Side-chain swaps in a minibinder against a PIN domain-containing protein

Target, a PIN domain-containing protein from Acetobacteraceae: MSGKVIFDTNFLTYFSDAAGGFDFKPVDEFDTLEDRFDLLMEQLAASAKEVIIPAPVLAEVLAAKHANEENILSIISNEANIKISDFDKRQGIEFGCMYRSISRGPENRNSFKFDMLILTCARVEGVRTIYTADRNLKKKAQALGIRAISFQDLERPHEQKMQNPDLFSSIN

Starting binder: VPFAWYNLQRAGREVARVQSWLDMARAFLALHPGSDKADYARELIRRLERELERARREFERALREYLQ

Here is the predicted structure of the unmutated complex.
């Protein structure tokens, strides 16, 4: 069975070319999120990974003020290795168990619940890697032994694309 | 084919990127034919033309995969 990964809201937003702010700081002038994300997609394809979207994540993306629902759903349905994971009875039971076992602390209750919905999906689907820019989710995932990778953590491609030929640098 | 939609977007971006650089190199040569960089610009144009042809073929391949 091929491995599974989860995209959180920010990664699904970026993948579907939806408008959003993306937490990424380039290391140098040749470093772009676009190049790192393209490499990620190549790596996921090469290793036959399936991308799981928790239904709450889909809901959050579609609830954005200017979301194009038809376009986003079309993109997801056209990707054979992207699946929506429904919040069903099995996930409901696991959520209750996980929620009782983990201390919320000072975190906002709704934010904590949302993170727990994603982590529940990861546990039920057997996901060991979550892609997210959310620091609270990242901490919780790591505490459960789930790898969490942010935009900043994405690998840079080894070869650089031609971005600004010397001619243009010299004449501008 | 995994991520067919995404691959089509990626291929389209590459065509646009190479075409933009090619347009700029051609504009430079048209405006400055006597520049000491004119031979370099001609070499760059030939390279960009080959890259554009390759990018367009890749776009056509990605489009076919997406439409399957």
């Amino acid at each position: 069975m091929s491995g599974k990964v989860i995209f959180d809201t920010n990664f699904l937003t970026y993948f579907s070319d939806a408008a959003g702010g993306f937490d990424f700081k380039p290391v140098d002038e040749f470093d772009t999120l676009e190049d790192r994300f393209d490499l990620l997609m190549e790596q996921l394809a090469a290793s036959a990974k399936e991308v799981i979207i928790p239904a709450p994540v889909l809901a959050e993306v579609l609830a954005a003020k200017h979301a194009n629902e038809e376009n986003i759903l079309s993109i997801i349905s056209n990707e054979a290795n992207i699946k929506i994971s429904d919040f069903d009875k099995r996930q409901g039971i696991e959520f209750g168990c996980m929620y009782r076992s983990i201390s919320r602390g000072p975190e906002n209750r709704n934010s904590f619940k949302f993170d727990m919905l994603i982590l529940t999906c990861a546990r039920v689907e057997g996901v060991r890697t979550i892609y997210t820019a959310d620091r609270n989710l990242k901490k919780k995932a790591q505490a459960l032994g789930i790898r969490a990778i942010s935009f900043q953590d994405l690998e840079r491609p080894h070869e650089q694309k031609m971005q600004n030929p010397d001619l243009f640098s010299s004449i501008n | 084919v995994p991520f067919a939609w995404y691959n089509l977007q990626r291929a389209g971006r590459e065509v646009a990127r190479v075409q933009s650089w090619l347009d700029m190199a051609r504009a430079f040569l048209a405006l400055h034919p006597g520049s000491d960089k004119a031979d370099y610009a001609r070499e760059l144009i030939r390279r960009l033309e080959r890259e554009l042809e390759r990018a367009r073929r890749e776009f056509e391949r990605a489009l076919r995969e997406y439409l399957q």

Nothing here is measured; all structures and effects on binding are computed predictions.

1. Is swapping W to Q at binder position 5, in helix 1, harmful or helpful to the complex? Result: Predicted to be harmful, so the starting design remains the reference, the best so far. W5 lies against target F15, S16, I75 and E79, whereas the mutant cannot be placed reliably. Polar glutamine probably covers this partly greasy patch poorly.

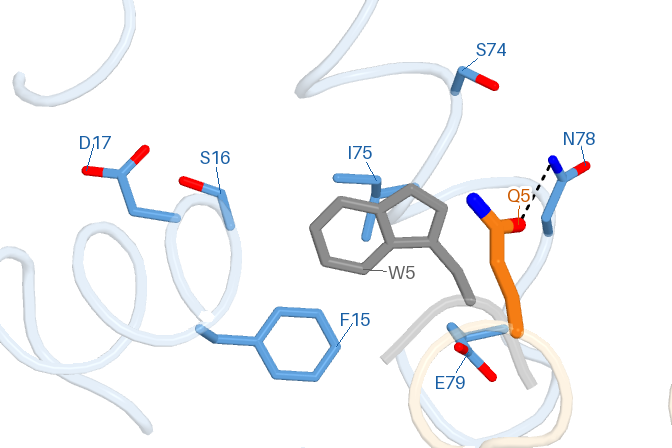
W to Q at position 5 near target F15, I75 and E79, with the old side chain gray, the new one orange and target residues blue. Throughout, dashed lines are the polar contacts of just the one model drawn; the discussion ignores those that don't recur across predictions.

2. Would you expect F to W at position 3, in the opening loop, plus W to V at position 5 to loosen the binder's hold? Result: Yes, the predicted hold loosens greatly. F3 nestles among target M41, L44, A45 and V51, but the mutant's placement is uncertain. Tryptophan may crowd that pocket, or valine may underfill the neighbouring patch.

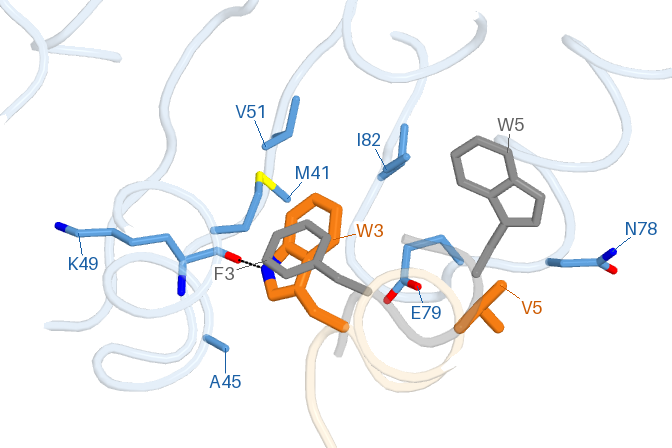
F to W at position 3 and W to V at position 5, with target M41, V51 and E79.

3. What happens to complex formation with R to Y at position 10 and M to I at position 24, both in helix 1? Result: It is predicted to be strongly disfavoured. In the reference, R10 forms salt bridges with target D38 and E42, and M24 touches target F168. The mutant has no dependable binding geometry. Lost charge is a plausible cause, though either swap could contribute.

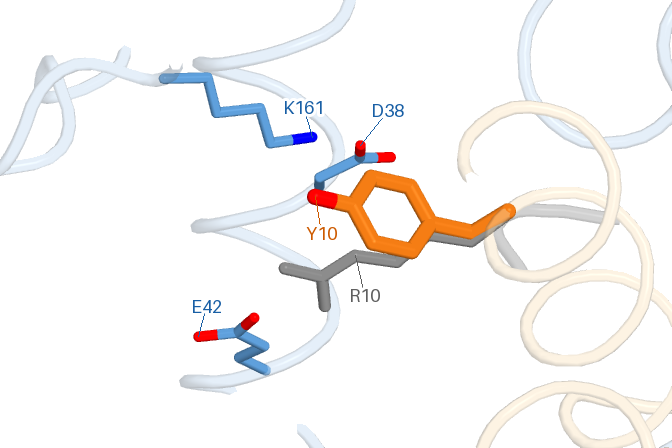
R to Y at position 10, overlaid on the reference pose, with target D38 and E42.

4. In which direction do F to N at position 3 and K to I at position 37, in helix 2, push binding? Result: Sharply downward in the prediction. F3 fills its hydrophobic pocket and K37 meets target S170, while the mutant's position is unresolved. Small, polar asparagine seems ill suited to the pocket, but its effect is not isolated.

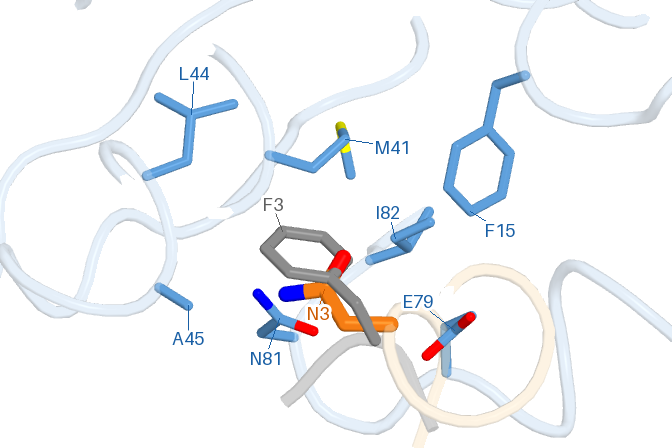
F to N at position 3, overlaid on the reference pose, with target M41, L44 and A45.

5. Are R to M at position 13 and A to V at position 25, both in helix 1, harmful or helpful? Result: Predicted to be harmful. R13's salt bridges to target E34 and D38 vanish, and M13 finds no lasting partner. Binder R10 also loses target E42. V25 still touches target F168 as alanine did, making the missing charge the likelier cause.

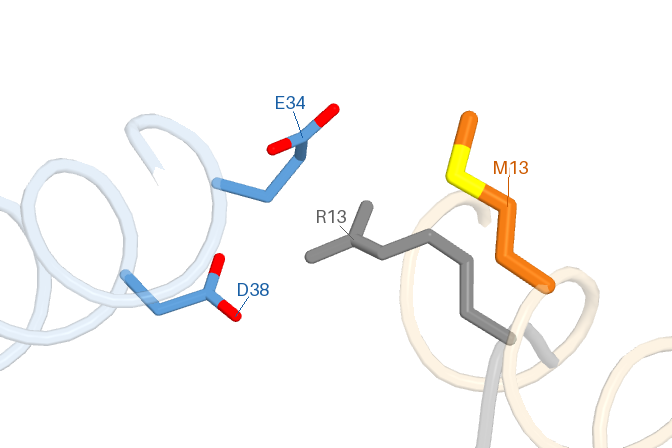
R to M at position 13, with target E34 and D38.

6. Would you expect R to N at position 10 to loosen the hold? Result: Yes, the modelled hold loosens. Short, neutral asparagine cannot reproduce arginine's salt bridges to target D38 and E42, and no trustworthy arrangement emerges. This acidic surface appears to prefer a long, positive side chain.

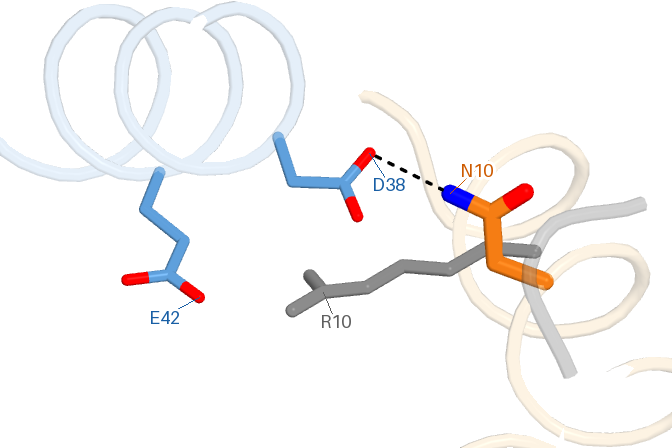
R to N at position 10, with target D38 and E42.

7. What does L to Y at position 48, in helix 2, do to complex formation? Result: It is predicted to be favoured, and this mutant becomes the reference. Y48 keeps leucine's contact with target M162 and adds a hydrogen bond to target N164, suggesting that a ring with a polar tip suits this mixed surface. Elsewhere, binder H32 reaches target I171, binder K37 bonds to the backbone of target L167, and binder W21 trades target F168 for M162.

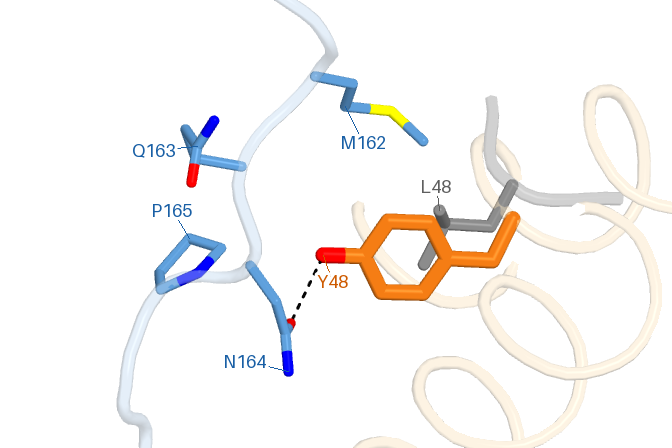
L to Y at position 48, with target M162 and N164.

8. In which direction does F to R at position 3 push binding? Result: Predicted binding falls steeply. The phenyl ring sits among target M41, L44, V51 and I82, but with arginine the binder has no clear placement. Burying a charge in these oily surroundings is probably costly.

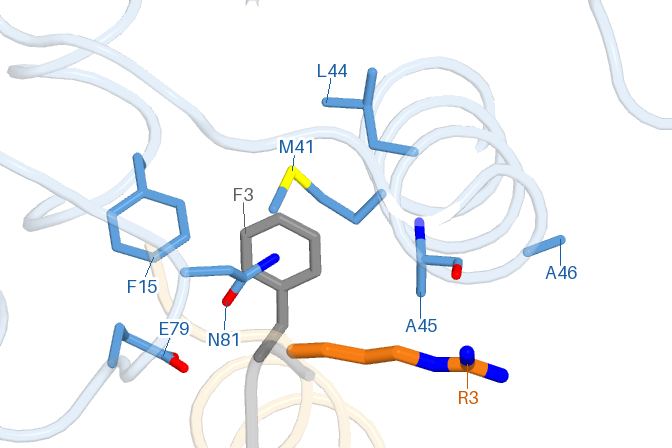
F to R at position 3, overlaid on the reference pose, with target M41, L44 and A45.

9. Are W to F at position 5 and D to S at loop position 36 harmful or helpful? Result: Predicted to be very harmful. F5 keeps target I75 and picks up N78, but no longer packs against target F15 or E79. S36 only grazes target N172, where D36 had no regular partner, and binder R10 loses its salt bridges. The smaller ring may not span the patch, though the second swap clouds that reading.

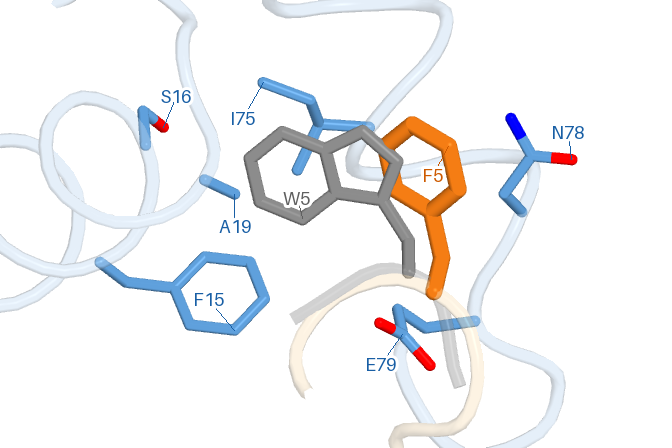
W to F at position 5, with target F15, I75 and N78.

10. Would you expect R to Y at position 17, in helix 1, to loosen the hold? Result: Yes, the computed hold is much looser. R17 donates a hydrogen bond to the backbone of target M162, and the mutant's docking is uncertain. A stiff tyrosine may be unable to mimic arginine's flexible reach.

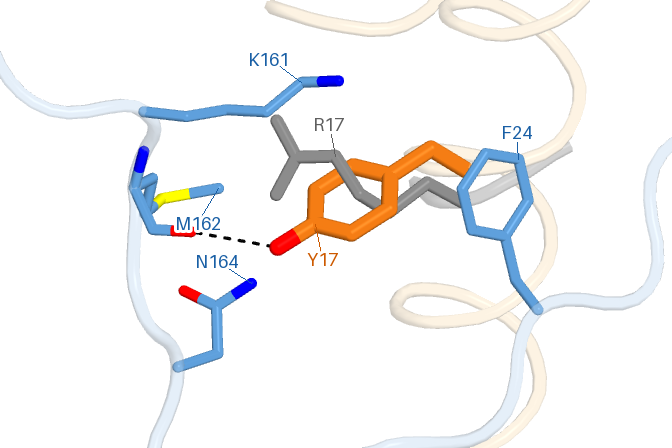
R to Y at position 17, with target K161 and M162.

11. How does complex formation respond to R to E at position 13? Result: It is predicted to be heavily disfavoured. The salt bridges to target E34 and D38 disappear, with E13 making no stable contact, and binder W5 loses some packing. Like methionine earlier, glutamate cannot pair with those acids, and it probably repels them too.

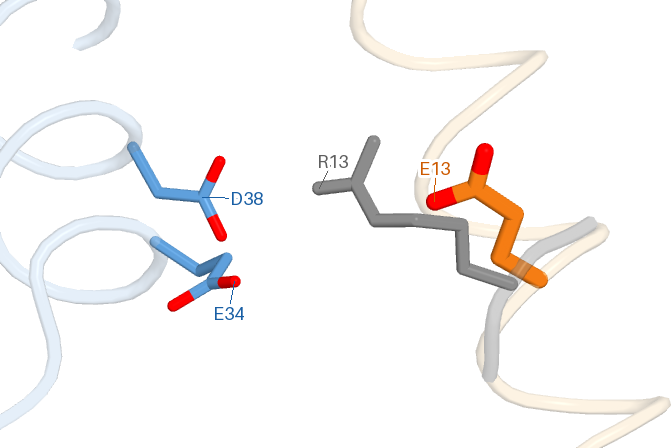
R to E at position 13, with target E34 and D38.

12. In which direction does L to V at position 31, in helix 1, push binding? Result: Nowhere much; predicted binding stays put, and so does the reference. L31 merely brushes target F168, so the shorter valine seems to give up little by losing touch.

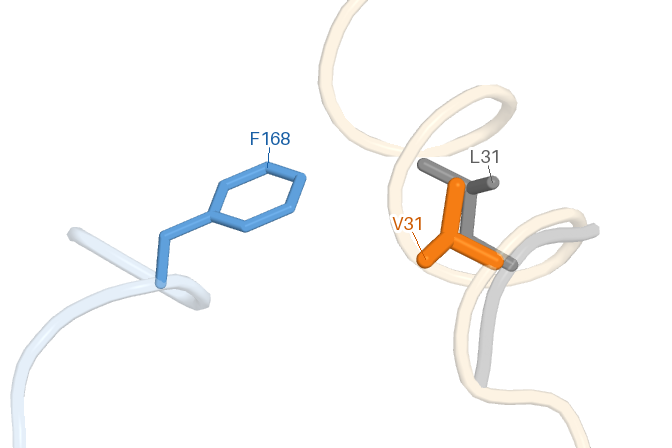
L to V at position 31, with target F168.

13. Is A to P at position 4, at the start of helix 1, harmful or helpful? Result: Predicted to be helpful, and the swap joins the reference. Alanine's backbone hydrogen bond to target E79 gives way to proline packing against that residue. Binder P2 gains backbone hydrogen bonds with target A80 and N81, although F3 loses its own and R10 loses its salt bridge to target D38. Proline often fits at a helix start and may steady the adjoining loop.

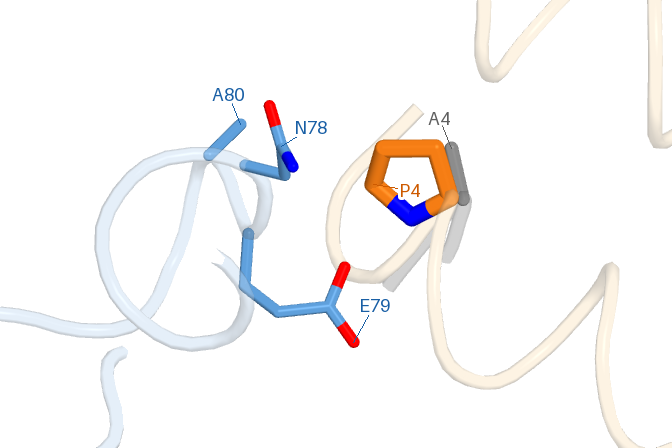
A to P at position 4, with target E79 and A80.

14. Would you expect R to E at position 47, in helix 2, to loosen the hold? Result: No, the predicted hold is about unchanged, and the swap is not kept. R47 only skims target M162, and E47 has no persistent contact. Charge reversal probably matters little because no salt bridge to the target is at stake.

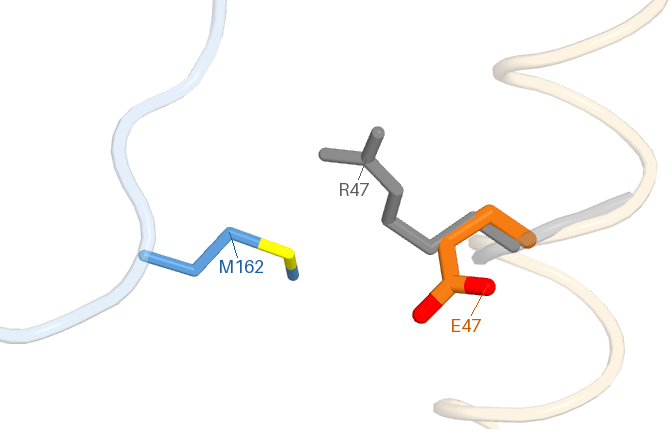
R to E at position 47, with target M162.

15. What becomes of complex formation with R to K at position 10 and W to F at position 21, both in helix 1? Result: It is predicted to be favoured, and both swaps enter the reference. K10 stays positive and against target D38, though without arginine's hydrogen bond to that backbone. F21 covers target M162, Q163 and N164 as tryptophan did, and binder R17 gains contact with target K161. These small shifts neither clearly explain the gain nor single out either swap.

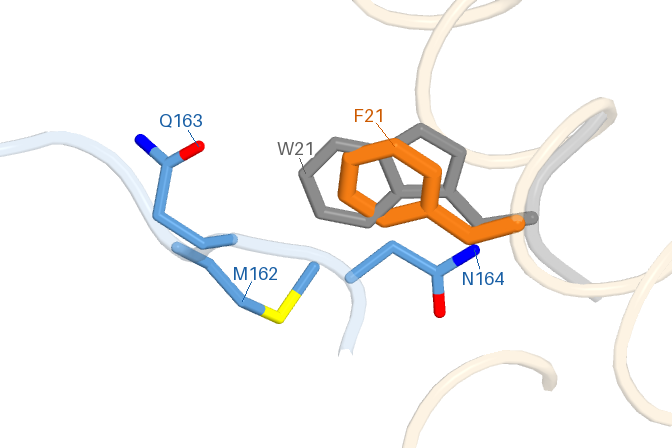
W to F at position 21, with target M162, Q163 and N164.

16. In which direction does F to I at position 28, in helix 1, push binding? Result: Far downward, by prediction. I28 still meets target L167, F168 and I171. However, binder H32 loses target F168 and I171, and binder K37 loses its bond to the backbone of target L167. The flat ring may hold this target segment where neighbouring side chains can reach it.

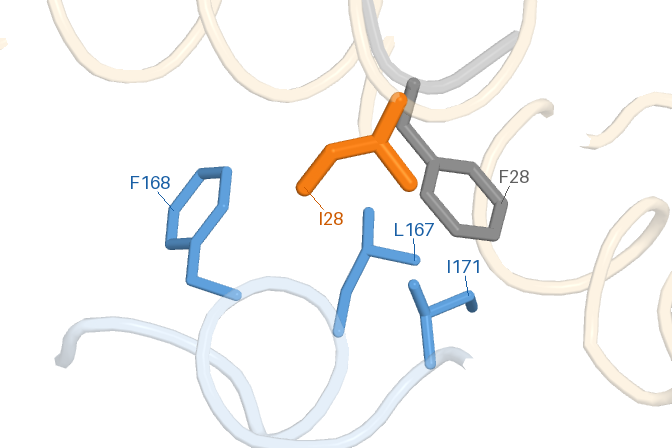
F to I at position 28, with target L167, F168 and I171.

17. Is Y to R at position 6, in helix 1, harmful or helpful? Result: Predicted to be severely harmful. Y6 rests against target F15, F37 and M41 while hydrogen bonding to target D38. R6 keeps those hydrophobic neighbours and forms salt bridges with target E34 and D38, yet binder P2 loses its backbone bonds to target A80 and N81. New charge pairs apparently cannot repay the lost ring and disturbed loop.

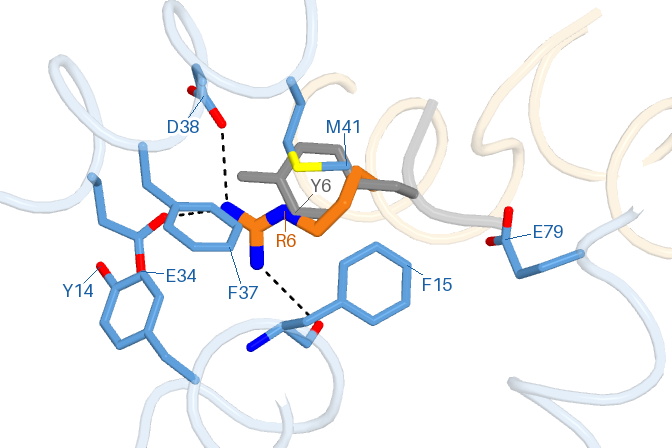
Y to R at position 6, with target F15, E34, F37 and D38.

18. Would you expect L to M at position 31 to loosen the hold? Result: No, the modelled hold is about the same, and the reference stands. M31 rests more fully on target F168 than leucine does, without evident benefit. Together with the valine mutant, this suggests a tolerant edge position.

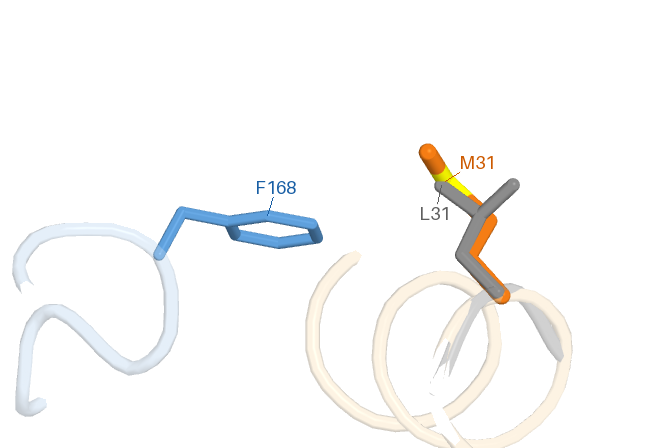
L to M at position 31, with target F168.

The best design overall carries P4, K10, F21 and Y48, and is predicted to bind far better than the starting binder, with a confidently modelled interface.

Final binder: VPFPWYNLQKAGREVARVQSFLDMARAFLALHPGSDKADYARELIRRYERELERARREFERALREYLQ

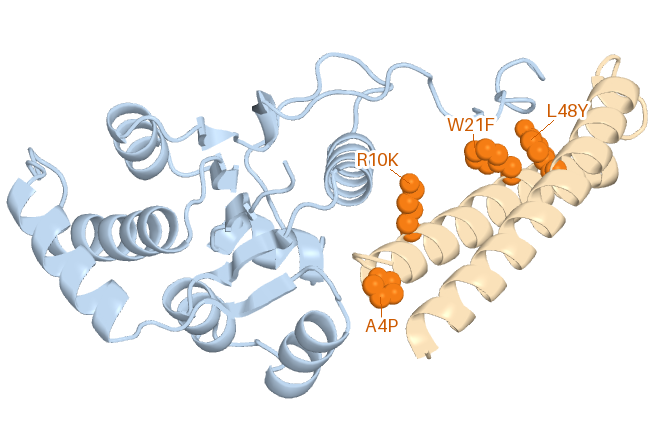
The whole final complex, with the target pale blue, the binder pale orange and side chains that differ from the start as orange spheres.

The predictions favour an aromatic cluster near the binder's N terminus: F3 in the pocket around target M41, L44 and V51, W5 across target F15 and I75, and Y6 against target F37 and D38. Proline at position 4 appears to help the preceding loop pair with the target backbone. Further along, they favour positive side chains at positions 10 and 13, facing the acidic patch of target E34 and D38, and R17 reaching the backbone of target M162.

Along the target's C-terminal stretch, from M162 to I171, the preferred binder residues are aromatic again: F21, F28 and the hydrogen-bonding Y48. Binder positions 31 and 47 tolerate the swaps tried. The predictions argue against polar or charged replacements in the N-terminal aromatic cluster, against removing or reversing the charges at positions 10 and 13, and against trading the ring at position 28 for a branched side chain.